Designing a nanobody against an AraC effector-binding domain

A tryptophan set in a helix, among hydrophobic and polar neighbours, marks the site studied here on an AraC effector-binding domain-containing protein from Pseudoalteromonas. Every structure and outcome below is computed, and none has been tested by experiment.

Target sequence: MEVKTFAPRQVVGISTRTNNHYEQTEGEGHIIQLWQTFNQRYTPLLNQGATLYGIYSHYESDHHGDFKATVATDAAELIAHADKDQALQPQQLNAGRYLSFAAQGEMPQTVIRLWELVWRYFEQTDCPYQRAYLQDIEIYHHSDEVEIAISIL

Starting nanobody: QVQLQESGGGLVQAGGSLRLSCAASGGTSSIDYMAWFRQAPGKAREFAAGINRSGSSTDYEDSVKGRFTISRDNAKNTMYLQMNSLKPEDTAVYYCAAIIGFTNDNGVFVGYKIYWGKGTQVTVSS

Modelled complex:
Amino acid sequence: MEVKTFAPRQVVGISTRTNNHYEQTEGEGHIIQLWQTFNQRYTPLLNQGATLYGIYSHYESDHHGDFKATVATDAAELIAHADKDQALQPQQLNAGRYLSFAAQGEMPQTVIRLWELVWRYFEQTDCPYQRAYLQDIEIYHHSDEVEIAISIL
Amino acid sequence: QVQLQESGGGLVQAGGSLRLSCAASGGTSSIDYMAWFRQAPGKAREFAAGINRSGSSTDYEDSVKGRFTISRDNAKNTMYLQMNSLKPEDTAVYYCAAIIGFTNDNGVFVGYKIYWGKGTQVTVSS
């Protein structure tokens, strides 16, 4: 766990609007459909080792309300492709302060365990940081490495 | 569509034991990881134990390590949690979770879906 100050970064991706109640019900989830769409249409265009981002933003309130989910990359080959595909929208990883949590290991258990650590950390009495609910980012650096950056006040 | 049904909860005296079961149906060949989470009154849901598809790797939250044992029977699509030396702080609703991971054509992990059970109550009296 580490406080990081991010510089702004250009990304391109696809988005949907959802909420955690919908995502936790039985059946379809919007976030997984977004990943499936991205992987079907855009991942074949990427070089091996491209970084993928899951971005949670435009919160209605906090994690109980609606938010925007985005699957994106900063890979130059997809940024260059965006002129040819209206579904790919430019977006920005926002500059600012983040509390960063990282883990390495077999997926999906590694990212599942990492999110549980994130939620336990912020739910502590006397937690030294408060979530800003500006932009929160899952960063998939490699096939076995994930970082979760939570925007903080 | 994965469906999960927990059983085996109940009331037990401190120091006692319970065995929880979670039967999975629908799409079960896709399940990569199964876990038990718990939610005590007034607290957030927290991870308790997890197990990968083959059963070769298990994970435990520190407060249950050595007392709880997770296991899995893939022929029955059922996960178990053996809970020994139970303490009043183990009182919670216990939820089964099944996690499906997705990979792209290059084998890179690209997302996941969590299916939740409805939960089973465990109450440990002093």

Residues are numbered sequentially along each chain, without an antibody numbering scheme. Mutations are always in the nanobody, whose binding loops are CDR1, CDR2 and CDR3. Each mutant is compared with the parent, the best design so far.

Problem: Explain briefly how aspartate in place of Val108, with serine in place of Lys113, changes predicted binding.

Solution: It boosts predicted binding, and both CDR3 mutations are kept. Lys113 hydrogen-bonds to the backbone of target Glu23 and Gly27, whereas serine rests against target Ile32. Position 108 only grazes the target either way. Elsewhere, binder Tyr33 gains target Pro108 while binder Val110 loses target Trp35. The binder may be settling differently, but neither mutation can be credited alone.

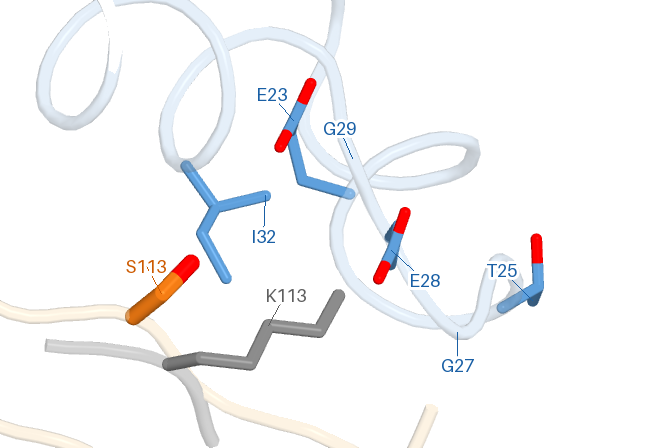
Serine in place of Lys113 near target Glu23, Gly27 and Ile32, with the old side chain gray, the new one orange and target residues blue. Throughout, dashed lines are the polar contacts of just the one model drawn; a bond that most other predictions lack is treated as absent in the text.

Problem: True or false: methionine in place of Phe109 weakens predicted binding.

Solution: False; predicted binding barely shifts, and the parent stays. This CDR3 phenylalanine lies against target Met107, Pro108, Val111 and Tyr140. Methionine reaches only Met107 and Pro108, so a flexible nonpolar chain seems an adequate substitute for the ring.

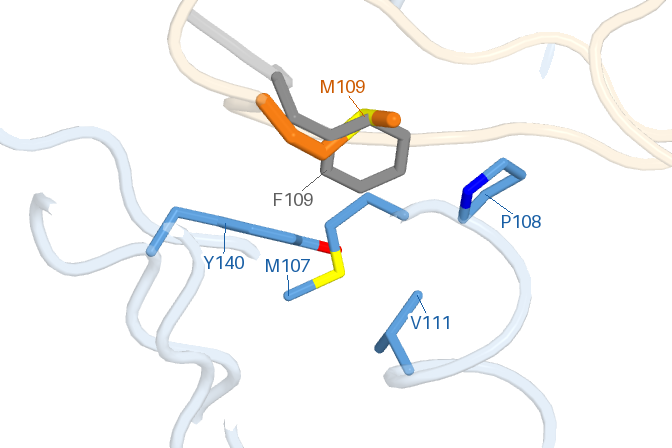
Methionine in place of Phe109, beside target Met107, Pro108, Val111 and Tyr140.

Problem: Tag the mutant with histidine in place of Tyr33 as predicted better, worse or tied.

Solution: Far worse in the prediction, so tyrosine stays. From CDR1, Tyr33 leans on target Pro108 and Gln109. With histidine, no reliable binding arrangement emerges. Aromatic rings stack well on proline, and the smaller, more polar ring may supply too little of that packing.

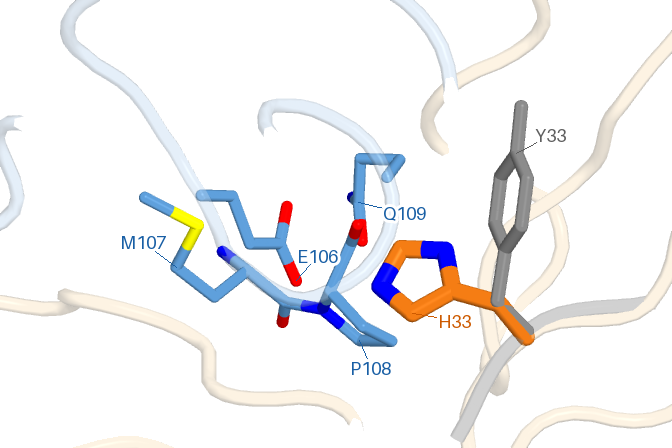
Histidine in place of Tyr33, overlaid on the parent's pose near target Pro108 and Gln109.

Problem: Would alanine in place of Ser113 be expected to bind any differently from the parent?

Solution: No, predicted binding is essentially the same, and serine remains. Both small side chains touch target Ile32, which suggests that the serine hydroxyl contributes little.

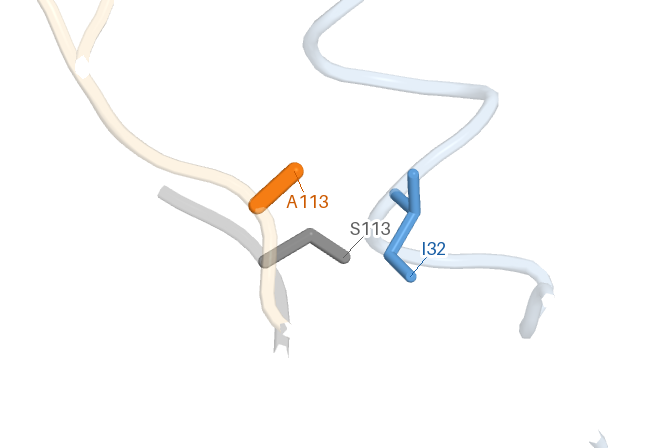
Alanine in place of Ser113, next to target Ile32.

Problem: What does tryptophan in place of both Thr103 and Tyr112 do to predicted binding?

Solution: It strengthens predicted binding, and this mutant becomes the parent. In CDR3, Thr103 has no lasting contact, but Trp103 reaches target Met107. Trp112 keeps the tyrosine's contacts with target Val111 and Ile112, adds Trp115 and Tyr140, and hydrogen-bonds to Tyr140 and, through its backbone, to Trp35. Larger rings plausibly cover this hydrophobic surface better, though their separate shares are unknown.

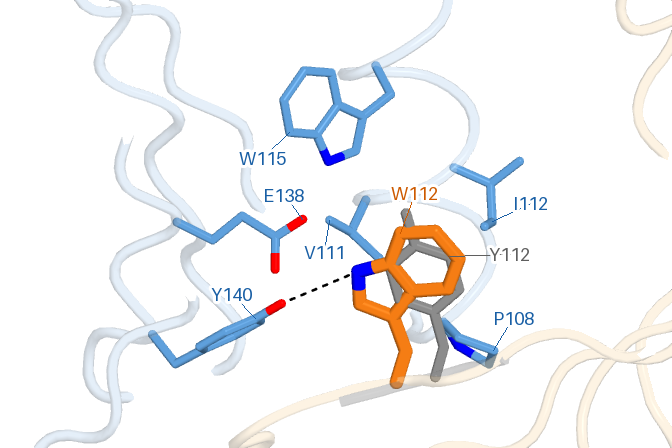
Tryptophan in place of Tyr112, among target Val111, Ile112, Trp115 and Tyr140.

Problem: True or false: valine in place of Ile99, with phenylalanine in place of Tyr115, lowers predicted affinity.

Solution: True, predicted affinity falls, and both CDR3 mutations are dropped. Valine still meets target Pro108 and Ile112. Phenylalanine keeps the tyrosine's packing on target Glu28 and Ile32 but lacks its hydrogen bonds to Glu28 and Gln36. The missing hydroxyl is a plausible cause, though the shorter valine could also matter.

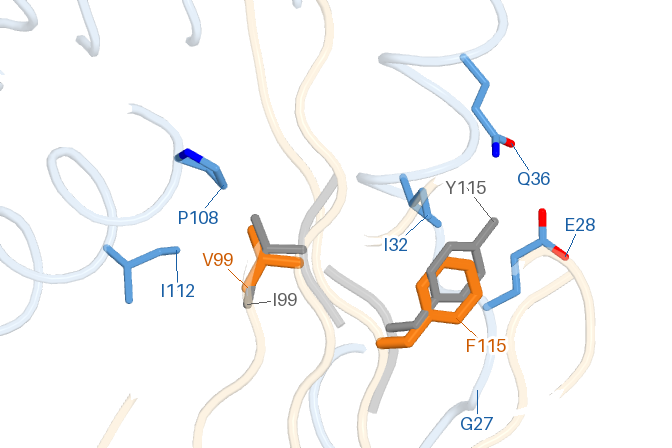
Phenylalanine in place of Tyr115 and valine in place of Ile99, with target Glu28, Gln36, Pro108 and Ile112.

Problem: Is asparagine in place of Tyr33 predicted to be better, worse or a tie?

Solution: Predicted to be much worse, so the parent stands. The binder adopts a different pose, with Asn33 hydrogen-bonding to target Gln40, away from Pro108 and Gln109. As with histidine, losing the large ring seems to unsettle the whole interface.

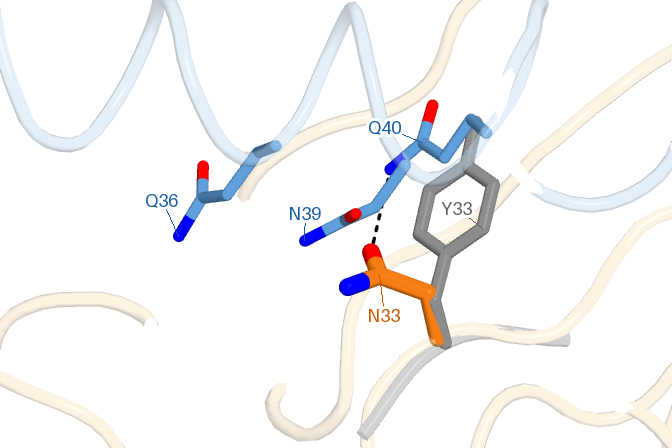
Asparagine in place of Tyr33 near target Gln40, with the parent overlaid on the new pose.

Problem: Would tyrosine in place of Phe109 alter predicted binding?

Solution: Yes, the mutant is predicted to bind far more weakly and is set aside. Tyrosine retains target Met107, Pro108 and Tyr140 but loses Val111. Binder Trp103 also leaves target Met107, and binder Trp112 stops packing on target Tyr140. Methionine loses Val111 without penalty, so the likelier trouble is a polar hydroxyl that fits poorly and disturbs its neighbours.

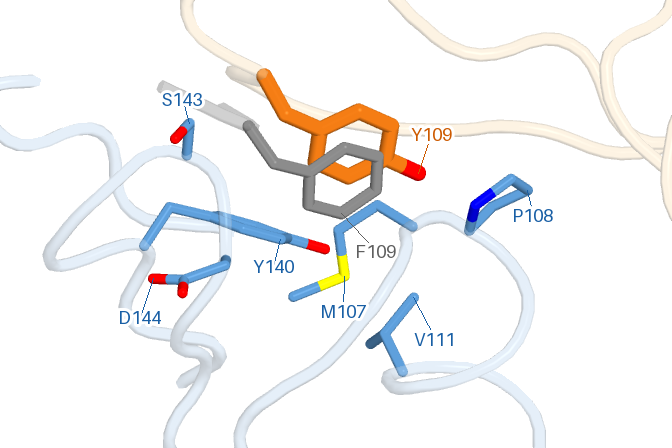
Tyrosine in place of Phe109, beside target Met107, Pro108, Val111 and Tyr140.

Problem: Describe how serine in place of Phe102, with leucine in place of Gly111, affects predicted binding.

Solution: It sharply erodes predicted binding, and neither CDR3 mutation is kept. In the parent, Phe102 covers target Trp35, Gln36 and Asn39, while Gly111 skims target Trp35 and Tyr140. The mutant has no dependable pose. Removing a ring from that helix could be costly, but the leucine's part cannot be separated.

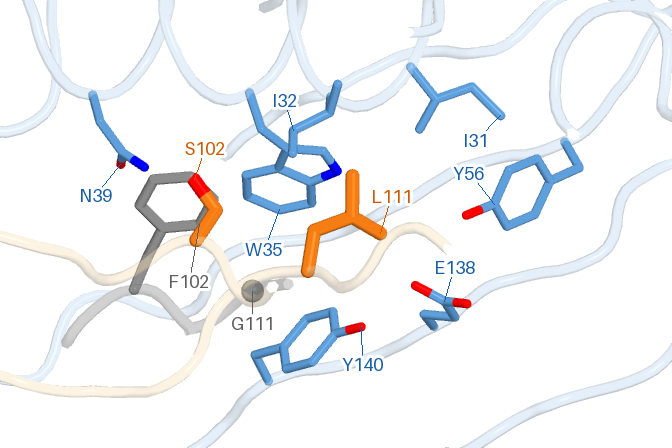
Leucine in place of Gly111 and serine in place of Phe102, near target Trp35, Asn39 and Tyr140.

Problem: True or false: threonine in place of Asp108 makes a weaker predicted binder.

Solution: True, it is predicted to be weaker, so aspartate stays. Asp108 now touches and hydrogen-bonds to target His142, which threonine hardly reaches. A carboxylate is a good acceptor for histidine, and losing that bond probably explains the drop.

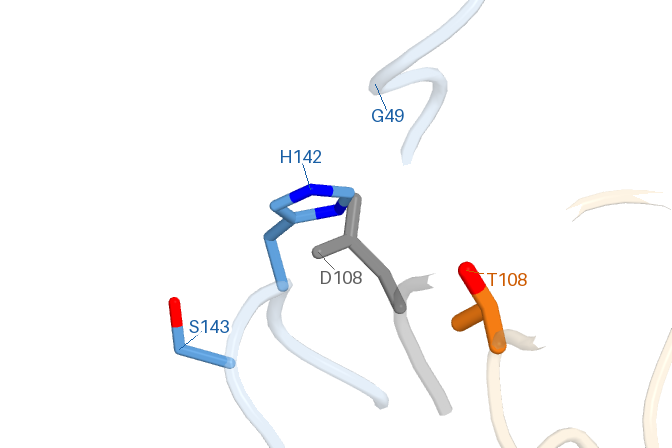
Threonine in place of Asp108, near target His142.

Problem: Label arginine in place of Asn52, with methionine in place of Ser113, as predicted better, worse or tied.

Solution: Worse by a wide predicted margin, and both are discarded. In CDR2, Asn52 hydrogen-bonds to target Glu106. Arginine forms a salt bridge there and bonds to target Gln109 and the Met107 backbone, while methionine adds target Glu23 to Ile32. These gains do not explain the result. The longer chains may shift the binder, since its Arg45 loses target Gln24 and its Phe102 loses target Asn39.

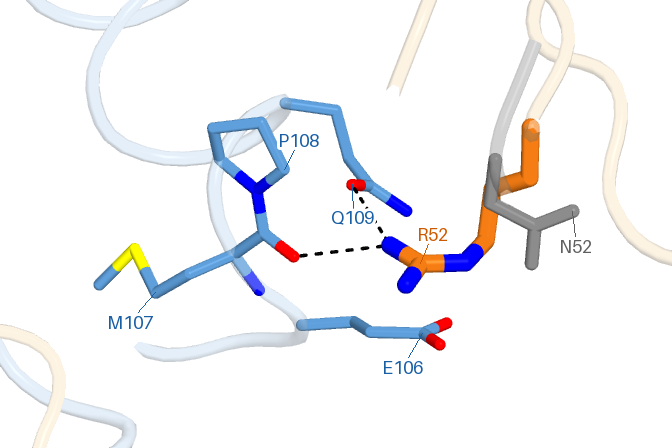
Arginine in place of Asn52, beside target Glu106, Met107 and Gln109.

Problem: Would aspartate in place of Asn104, with phenylalanine in place of Ile114, change predicted affinity?

Solution: Yes, predicted affinity declines, and the parent is retained. Both CDR3 positions stay at the fringe before and after, 104 near target Gly49 and 114 near target Ile32. Such faint contacts leave the decline unexplained.

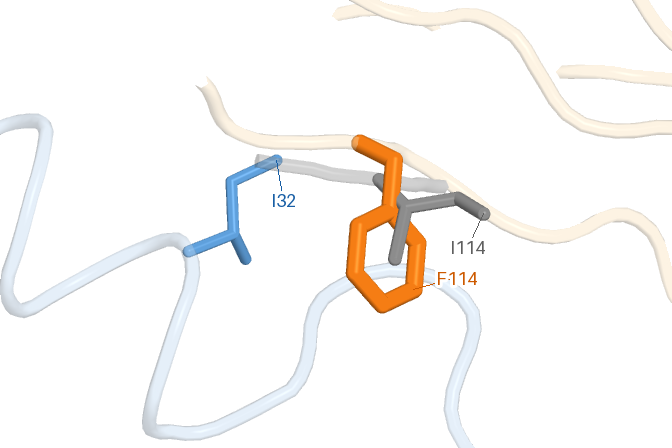
Phenylalanine in place of Ile114, near target Ile32.

Problem: Say how leucine in place of Asn104 changes predicted binding.

Solution: It improves predicted binding, giving a new parent. Asparagine merely brushes target Gly49 and Ala50, whereas leucine settles against target Leu46. Burying nonpolar side chains against each other is the likely benefit.

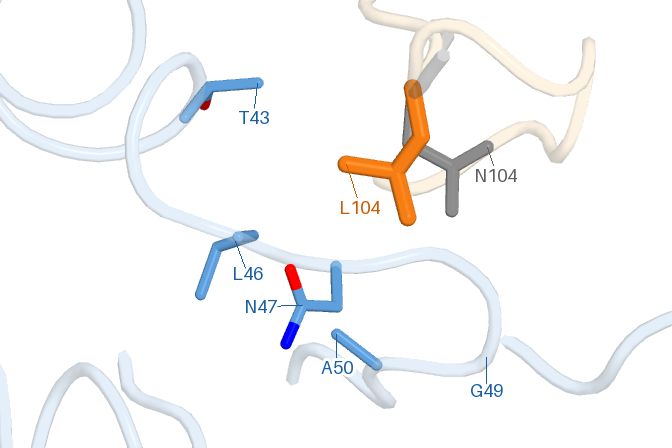
Leucine in place of Asn104, near target Leu46, Gly49 and Ala50.

Problem: True or false: isoleucine in place of Asp59 reduces predicted binding.

Solution: True, predicted binding weakens, and aspartate remains. This CDR2 residue scarcely touches target Gln109 and Arg113 in the parent. Isoleucine presses on both, but binder Trp112 loses target Trp115. A hydrophobic group may suit these polar neighbours less well than a negative charge near the arginine.

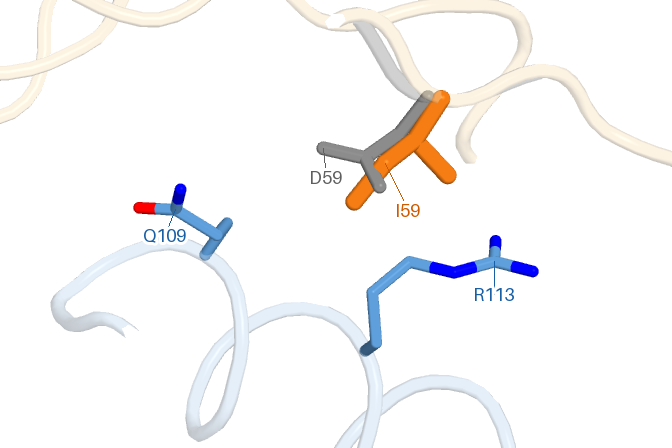
Isoleucine in place of Asp59, beside target Gln109 and Arg113.

Problem: Tag tyrosine in place of Gly111 as a predicted gain, loss or tie.

Solution: A predicted gain, and it is carried forward. Glycine has no side chain to offer, while tyrosine lies against target Ile31, Ile32 and Trp35, apparently filling unused hydrophobic space. Binder Phe102 also gains target Ile32, and binder Leu104 gains target Phe38 and Asn39. Position 111 can therefore accept bulk, although this does not show that leucine would fit.

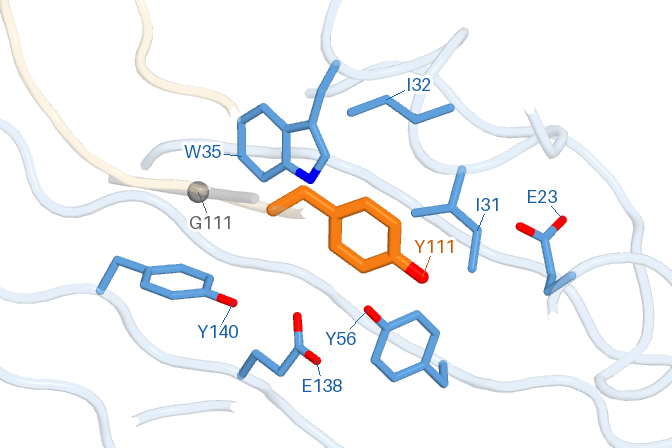
Tyrosine in place of Gly111, against target Ile31, Ile32 and Trp35.

Problem: Would serine in place of Asn52, with threonine in place of Leu104, leave predicted binding any different?

Solution: Yes, predicted binding is far weaker, and neither is kept. Serine loses the hydrogen bond to target Glu106. Leu104 now nestles among target Trp35, Phe38, Asn39 and Leu52, while threonine only skirts Asn39 and Thr43. Both replacements seem too short, and either could drive the loss.

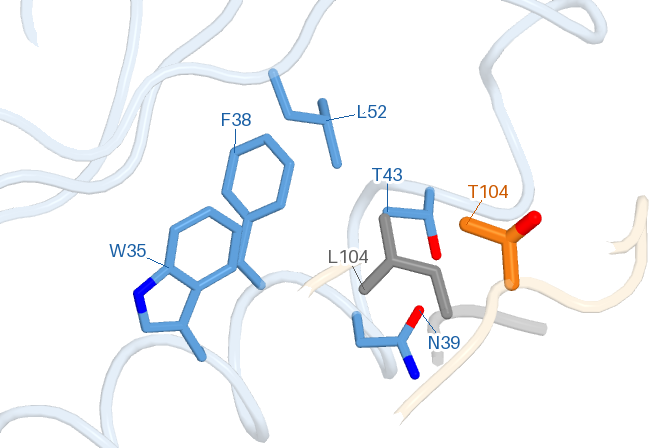
Threonine in place of Leu104, near target Trp35, Phe38, Asn39 and Leu52.

The best design overall carries Trp103, Leu104, Asp108, Tyr111, Trp112 and Ser113, all in CDR3. Its interface is modelled with confidence, and it is predicted to bind far better than the starting nanobody.

Final sequence: QVQLQESGGGLVQAGGSLRLSCAASGGTSSIDYMAWFRQAPGKAREFAAGINRSGSSTDYEDSVKGRFTISRDNAKNTMYLQMNSLKPEDTAVYYCAAIIGFWLDNGDFVYWSIYWGKGTQVTVSS

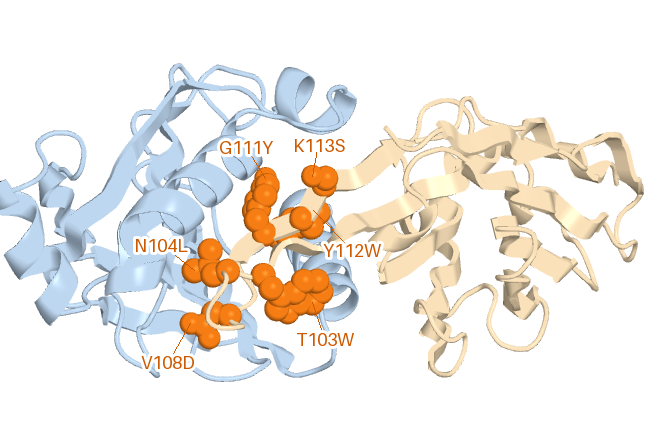
The final complex, with the target pale blue, the binder pale orange and side chains that differ from the start as orange spheres.

The predictions favor a CDR3 that spreads large hydrophobic side chains over two target patches. Around target Trp35, they favor binder Leu104 and Tyr111, each supported by a single mutation, alongside Phe102 and Val110. The patch running from target Met107 to Trp115, with Tyr140, suits binder Trp103 and Trp112 as a pair, tyrosine at 33, and phenylalanine or methionine at 109. Elsewhere on the binder, they favor a small residue at 113, aspartate at 59 and 108, and, less certainly, keeping Asn52 and Tyr115.

They disfavor smaller polar replacements for binder Tyr33, a hydroxyl on the ring at 109, and isoleucine beside target Arg113. Added contacts appear to help most when they match the local chemistry and leave the core packing intact.